# Nanobody design against chemotaxis protein CheW

Target, CheW from Paenibacillus: MSAPMRYVQFGIGGESYAIPIQEVSEIIRVQAITAIPAGREDMIGVIELREKVVPIISLRKAFGLPDVPPMKQARIVVVRRGMEHIGIVVDCVYKIANVSGITASPERFGRRNGHYLSGMCLTDMGMVALLDMDRLLLHG

Starting nanobody: QVQLQESGGGLVQAGGSLRLSCAASGNTSSINLMGWYRQAPGKEREFVAGIISVVLGYADSVKGRFTISRDNAKNTVYLQMNSLKPEDTAVYYCAAYTVAIKKTYWGQGTQVTVSS

Folding the sequences together gives this model.
């Protein structure tokens, strides 16, 4: 999509992250997650959403952060990939923001989770890391 | 109601590659998760790789060497195993999980033997 692009901005472990709004199907409250025998630690289970089974990834676990109960403000950001939907659990959702000054080089900032990031950008809330959903989903 | 058939196992030298296949038949639309497990002699069955929707997962011991993929048209899951090591020797089992009834279906297993 061409610029300017709008982003959903959210928080994990006190840090800000964002993904393009066109990748987001909806944002819902955390609901009971049914555990499944998946071998991926950050793949914490599934929910049923409109008669479809939606896999749920914990971004805290994916980023190597302490496993804590979901905060009151926690949300599931439902992301679309083709005909599929995947939920990611975030600590909170801030807002939809306009983004400027995208810099592609997440390793430059020394972040432990840099391999999940496609870049950094500046918002009215400061520096925000852009999450690369393909890297997260493929765990590659 | 779901049947799984593995193929592709065999004997290979260390550093070699094998590709396992698992074809699902029966009530395949009920399957939410497919994956591979392995069991070496005297050890418990352990997770190797899994796929649900477009989300992939791997055991730490195989990351970067093994790749799981799926062909939905054929109801088939593949495990591409590269850079094989003797410790990868095991019977490899395909598994399919249905959330609705919380049931795991297992294949018969296929032997993978990696010689040094």
């Amino acid at each position: 999509m061409s610029a300017p692009m709008r982003y959903v901005q959210f928080g994990i472990g006190g840090e800000s992250y964002a993904i393009p709004i066109q990748e987001v199907s909806e944002i819902i409250r955390v609901q009971a997650i049914t555990a499944i025998p998946a071998g991926r630690e950050d793949m914490i289970g599934v929910i049923e959403l409109r008669e479809k089974v939606v896999p749920i990834i914990s971004l805290r676990k994916a980023f190597g952060l302490p496993d804590v109960p979901p905060m009151k403000q926690a949300r599931i950001v439902v992301v679309r990939r083709g005909m599929e939907h995947i939920g990611i659990v975030v600590d909170c959702v801030y807002k939809i923001a306009n983004v400027s000054g995208i810099t592609a080089s997440p390793e430059r900032f020394g972040r432990r989770n840099g391999h999940y990031l496609s870049g950094m950008c500046l918002t009215d809330m400061g520096m925000v890391a852009l999450l690369d959903m393909d890297r997260l989903l493929l765990h590659g | 109601q779901v049947q799984l058939q593995e193929s592709g196992g065999g004997l290979v030298q260390a550093g070699g590659s094998l590709r396992l296949s698992c074809a699902a038949s029966g009530n395949t639309s009920s399957i939410n998760l497919m994956g591979w497990y392995r069991q070496a002699p005297g050890k418990e069955r352990e997770f190797v790789a899994g796929i649900i929707s477009v989300v992939l997962g791997y055991a730490d011991s195989v990351k970067g060497r093994f790749t799981i993929s799926r062909d939905n048209a054929k109801n088939t899951v593949y495990l591409q195993m590269n850079s094989l090591k003797p410790e990868d020797t095991a019977v490899y089992y395909c598994a399919a999980y249905t959330v609705a009834i919380k049931k795991t279906y297992w294949g018969q297993g296929t032997q993978v033997t990696v010689s040094s």

The site on CheW combines a loop running through Ile36, Pro37, Gly39 and Arg40 with a largely hydrophobic strand surface of Val46, Val53, Pro55, Ile57 and Ile86. It also takes in Met43, the acidic Glu84, and the helical residues Leu137 and Leu138. The starting nanobody meets the site mainly through CDR2, supported by CDR1, CDR3 and the framework.

Residues are numbered sequentially along each chain, without an antibody numbering scheme. All structures and binding effects here are inferred by computation, not observed in experiments. Each variant is made from, and compared with, the current lead, initially the starting nanobody.

## Contacts with the strands and Pro37

When V55A+Y97R is introduced, predicted binding declines sharply. In the current lead, binder Val55 rests against target Arg40, Ile57 and Ile86, while binder Tyr97 covers target Ile36 and Pro37. The variant cannot be placed reliably on CheW. Shrinking one hydrophobic contact and putting a charge at another could each be responsible.

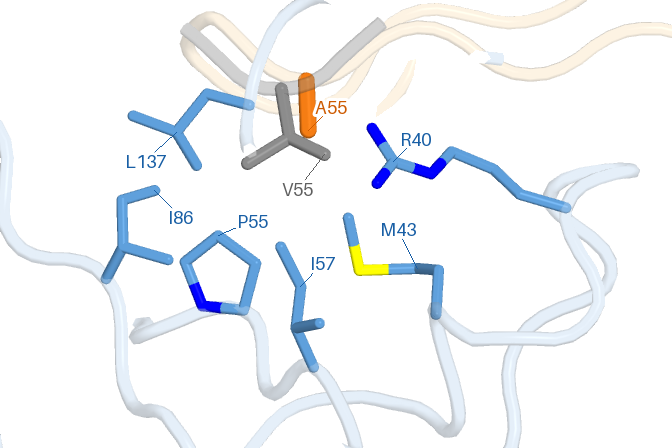
V55A is shown near target Arg40, Ile57 and Ile86, with the old side chain gray, the new one orange and target residues blue. Only one of the repeated predictions is pictured each time, with dashes for its possible hydrogen bonds; a bond that most other predictions lack is treated as absent in the text.

With L33M+S53D, computed binding goes down steeply. Binder Leu33 originally touches target Pro37, and binder Ser53 lies against target Pro55 while hydrogen bonding to Glu84. No dependable bound structure emerges for the variant. Aspartate may repel Glu84, but its effect cannot be separated from that of the more flexible methionine.

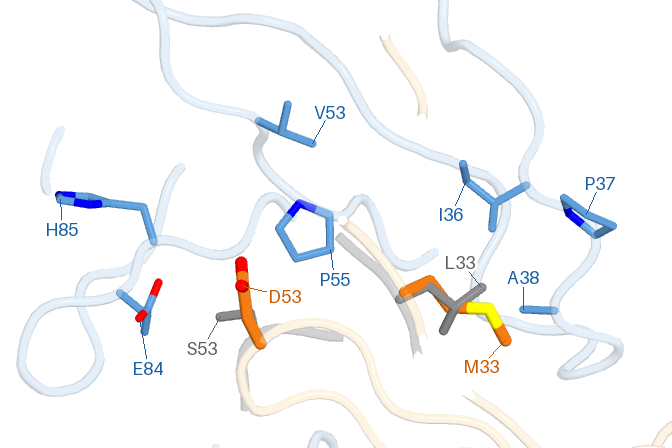
L33M+S53D is shown with target Pro37, Pro55 and Glu84.

## CDR2 between Arg40 and Glu84

As a result of G57S, a large amount of predicted affinity is gained. Binder Gly57 only grazes target Arg40, whereas serine sits against both Gly39 and Arg40. Binder Val55 gains contact with target Pro55, and binder Lys63 with target His139, although binder Tyr37 loses its hydrogen bond to the target Pro37 backbone. Serine plausibly fills a small gap and restrains the backbone. This variant becomes the current lead.

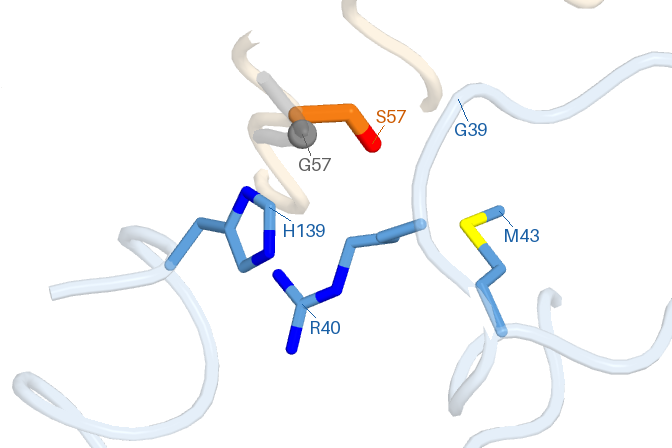
G57S is shown beside target Gly39 and Arg40.

With S53L in place, the nanobody is expected to bind much worse. Leucine still touches target Pro55 and Glu84 but cannot make serine's hydrogen bond, probably leaving the carboxylate against a nonpolar group. Binder Val54 also loses contact with target Glu84, and binder Lys63 with target His139.

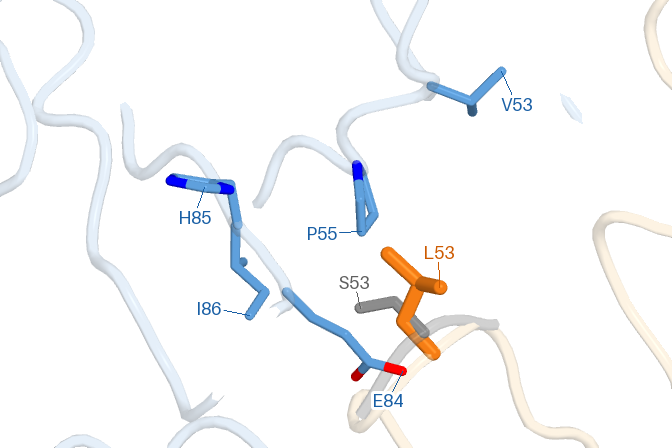
S53L is shown with target Pro55 and Glu84.

Should the binder carry L56I+S57G, its modelled affinity falls a long way. Like leucine, Ile56 makes backbone hydrogen bonds to target Arg40 and Leu137 and leans on Leu138. Glycine gives up serine's fit against the target loop, and binder Val55 and Lys63 lose target Met43 and His139, respectively. Undoing G57S could explain the decline, though isoleucine may contribute.

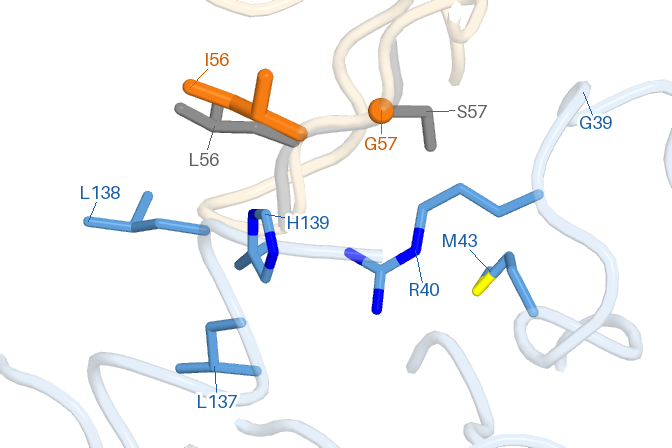
L56I+S57G is shown with target Gly39, Arg40, Leu137 and Leu138.

## The target loop from Ile36 to Arg40

The predicted effect of S57Q+Y97F is strongly unfavorable. Glutamine touches target Ala38 and Arg40 and adds hydrogen bonds to the Gly39 and Arg40 backbone. Phenylalanine keeps tyrosine's contacts with target Ile36 and Pro37. Apart from binder Lys63 leaving target His139, the contacts offer little explanation.

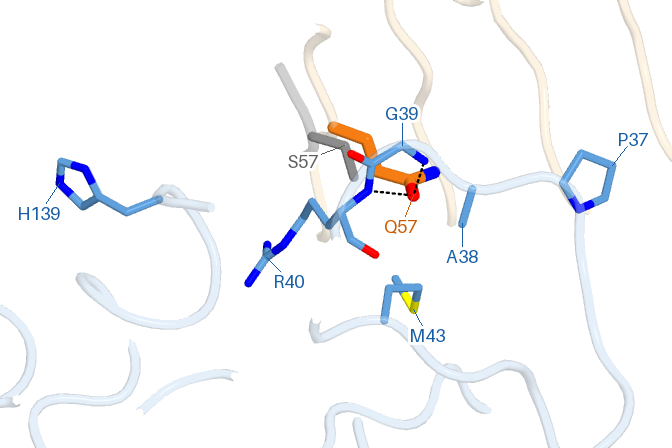
S57Q is shown beside target Ala38, Gly39 and Arg40.

When L33F+S57Y enters the current lead, computed binding drops greatly. Aromatic rings replace binder Leu33 at target Pro37 and binder Ser57 at target Gly39 and Arg40. The resulting complex is too uncertain to assign contacts, but either ring might crowd the loop.

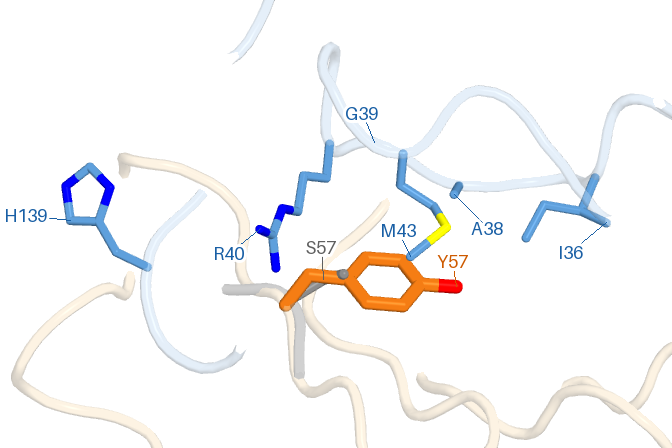
S57Y is shown with target Ala38, Gly39, Arg40 and Met43.

Predicted binding goes far down with S57N+V99L. The replacements enlarge binder Ser57, beside the target loop, and binder Val99, which rests on target Val46. The extra bulk may fit poorly, but without a trustworthy bound model the cause remains open.

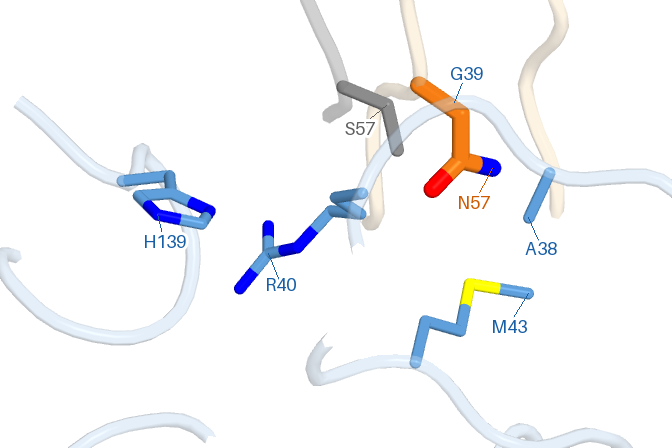
S57N is shown near target Gly39, Arg40 and Met43.

As a result of L33I, much predicted affinity is lost. The side chain trades contact with target Pro37 for Ile36, while binder Val55 and Lys63 part from target Pro55 and His139, respectively. Leucine and isoleucine are the same size, so shape probably matters: branching nearer the backbone may shift how the nanobody sits.

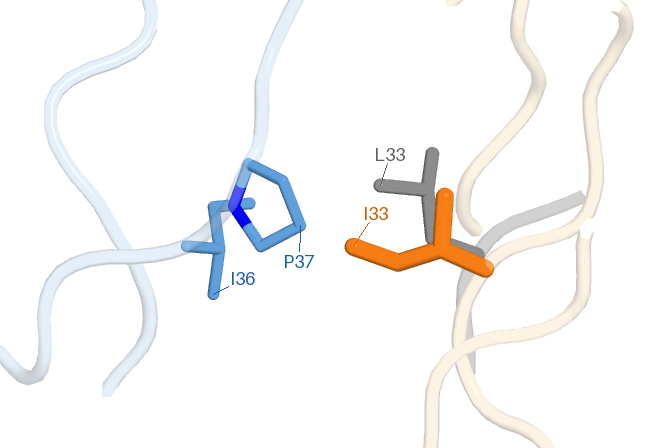
L33I is shown with target Ile36 and Pro37.

## The Val46 patch and the flanking contacts

With I52M+Y58F in place, the nanobody is predicted to bind better. Methionine keeps isoleucine's contacts with target Met43 and Pro55 and also reaches Val46, as suits a longer, flexible hydrophobic chain. Phe58 retains tyrosine's hydrogen bond to target His139, which uses the binder backbone and needs no hydroxyl. Binder Ser53 loses contact with target Pro55. Fuller packing by methionine is a plausible cause, but neither replacement is tested alone. Both pass into the current lead.

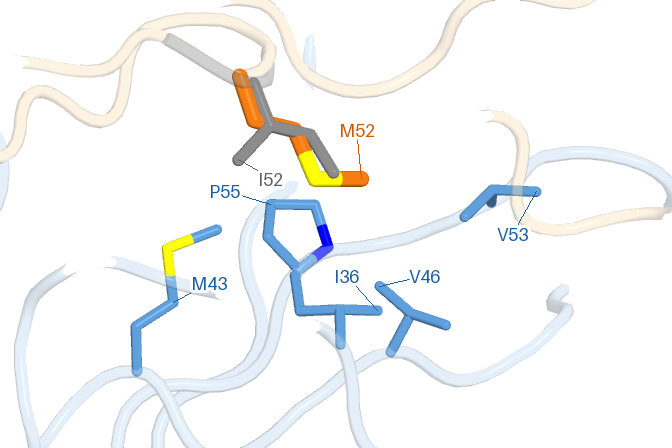
I52M is shown with target Met43, Val46 and Pro55.

Should the binder carry Y97G, its expected affinity falls sharply. Tyrosine covers target Ile36 and Pro37, whereas glycine makes no lasting contact, and binder Leu33 also comes away from Pro37. New contacts from binder Ser53 to target Pro55 and binder Val55 to target Arg40 apparently cannot make up for the missing ring.

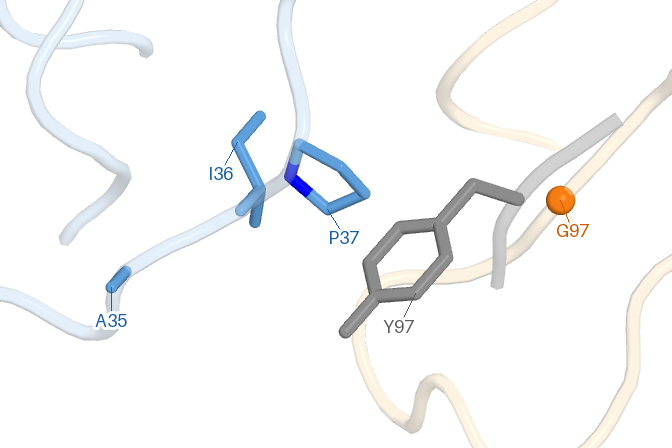
Y97G is shown with target Ala35, Ile36 and Pro37.

## CDR2 across the helix, loop and strands

The computed effect of L56P+F58Y is unfavorable. Proline keeps the hydrogen bond to target Arg40 and the contact with Leu138, but loses the backbone bond to Leu137, consistent with its lack of an amide hydrogen. Tyr58 only brushes target Gly39 and loses the bond to His139. Binder Val54, Val55 and Lys63 lose target Ile86, Pro55 and His139, respectively, though Val55 gains Arg40. Tyrosine made the His139 bond earlier, so proline is the likelier cause.

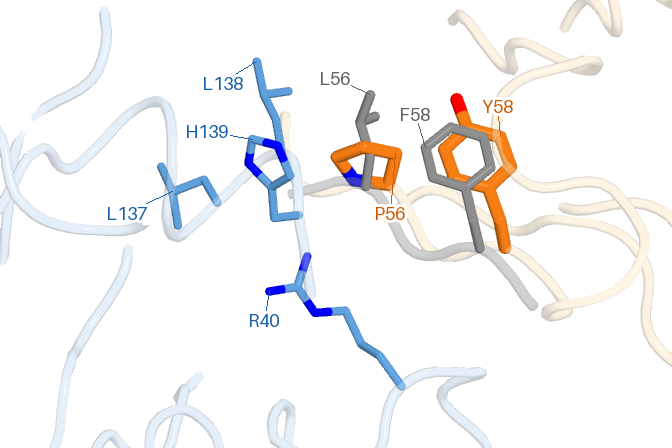
L56P+F58Y is shown with target Arg40, Leu137, Leu138 and His139.

When S57T is introduced, modelled binding declines. Serine in the current lead touches target Arg40, and threonine touches Gly39 as well. The contacts do not explain the loss, although the added methyl may be awkward so near the loop.

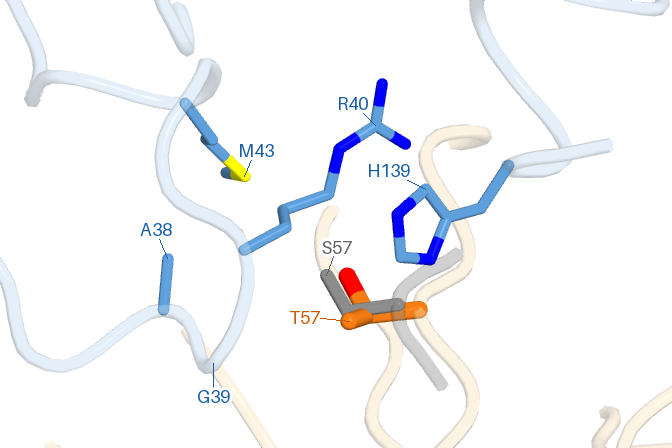
S57T is shown beside target Gly39 and Arg40.

With N32V+S53K, predicted binding goes down. Valine settles against target Val53, which asparagine hardly reaches, but binder Val99 loses target Val46. Lysine lies along target Pro55 and Glu84 without serine's hydrogen bond. An opposite charge may be no substitute for that well-placed bond, though either replacement could carry the cost.

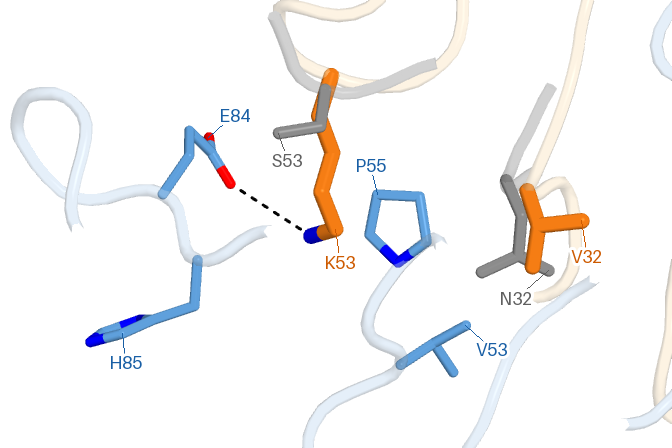
N32V+S53K is shown with target Val53, Pro55 and Glu84.

As a result of L56F, computed affinity is neither appreciably gained nor lost. Phenylalanine preserves the backbone hydrogen bonds to target Arg40 and Leu137 and the contact with Leu138, while binder Val55 picks up target Arg40. The position seems to accept a larger hydrophobic group while its backbone pairing is intact. The current lead keeps Leu56.

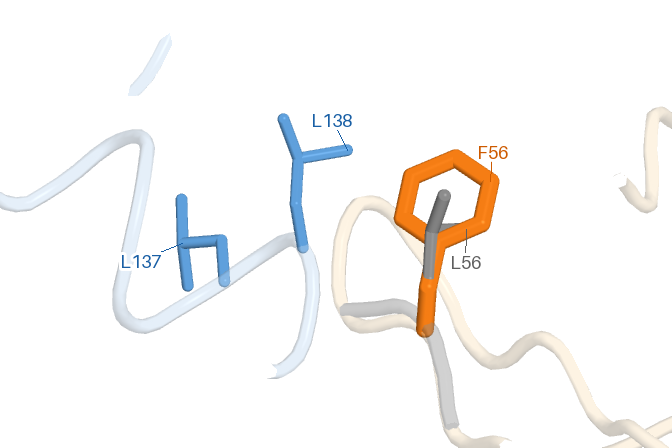
L56F is shown with target Leu137 and Leu138.

With N32F+S57Q in place, the nanobody is expected to bind far worse. Phe32 spreads over target Val46, Val53 and Pro55, well beyond asparagine's reach, and Gln57 again hydrogen bonds to the target loop backbone. Meanwhile, binder Met52 shifts from target Val46 to Ile36, and binder Leu33 and Val55 lose target Pro37 and Pro55, respectively. The larger side chains may make their contacts at the expense of established ones.

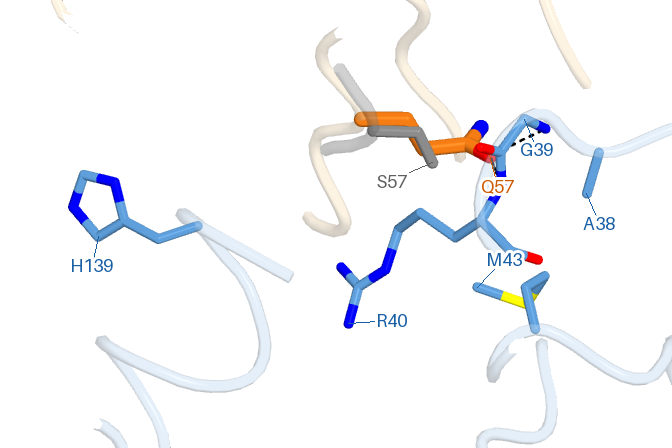
S57Q is shown with target Ala38, Gly39 and Arg40.

The predicted effect of S53Y+F58W is unfavorable. Tyrosine touches target Pro55 and Glu84 and exchanges serine's Glu84 hydrogen bond for one to the target Val53 backbone. Trp58 keeps the backbone bond to target His139. Binder Val54 gains a backbone bond to target Glu84 but stops packing against Glu84 and Ile86, and binder Val55 leaves target Pro55. Looser packing by these valines may outweigh the new bonds.

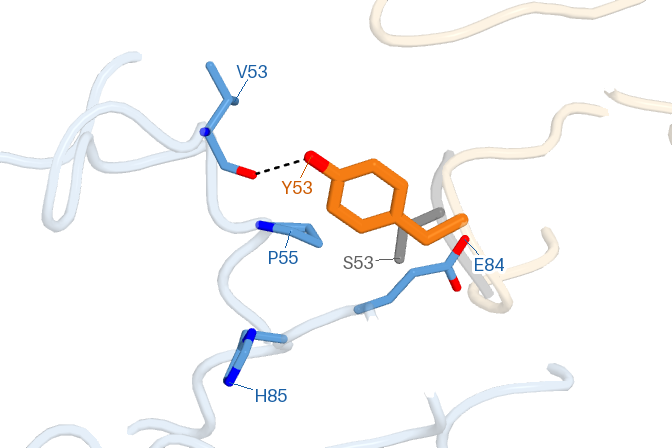
S53Y is shown with target Val53, Pro55 and Glu84.

## The interface as a whole

The best design carries I52M+G57S+Y58F. Its interface is modelled with confidence, and it is predicted to bind far better than the starting nanobody.

Final sequence: QVQLQESGGGLVQAGGSLRLSCAASGNTSSINLMGWYRQAPGKEREFVAGIMSVVLSFADSVKGRFTISRDNAKNTVYLQMNSLKPEDTAVYYCAAYTVAIKKTYWGQGTQVTVSS

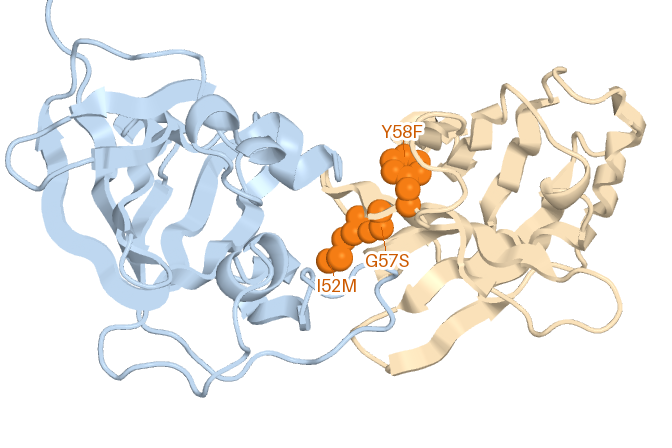
The final complex is shown with CheW pale blue, the nanobody pale orange and the I52M+G57S+Y58F side chains as orange spheres.

The predictions favor a binder whose CDR2 lays hydrophobic side chains, here Met52, Val54 and Val55, over the target strands and Met43. Binder positions 56 and 58 supply backbone hydrogen bonds to target Arg40, Leu137 and His139. Leucine or phenylalanine serves at 56, and Phe58 is favored in combination with Met52. Serine is preferred at binder position 53, where it bonds to target Glu84, and at 57, where it fits against target Arg40 and outperforms both glycine and threonine. Outside CDR2, the favored arrangement has binder Leu33 on target Pro37, the Tyr97 ring over target Ile36 and Pro37, and binder Val99 on target Val46.

The predictions argue against removing the ring at binder position 97, using isoleucine at 33 or giving up the serine hydrogen bond at 53. Paired replacements also suggest avoiding proline at 56 and bulky residues at 57. Added contacts alone are a poor guide on this surface, since several variants gain them and still lose predicted affinity.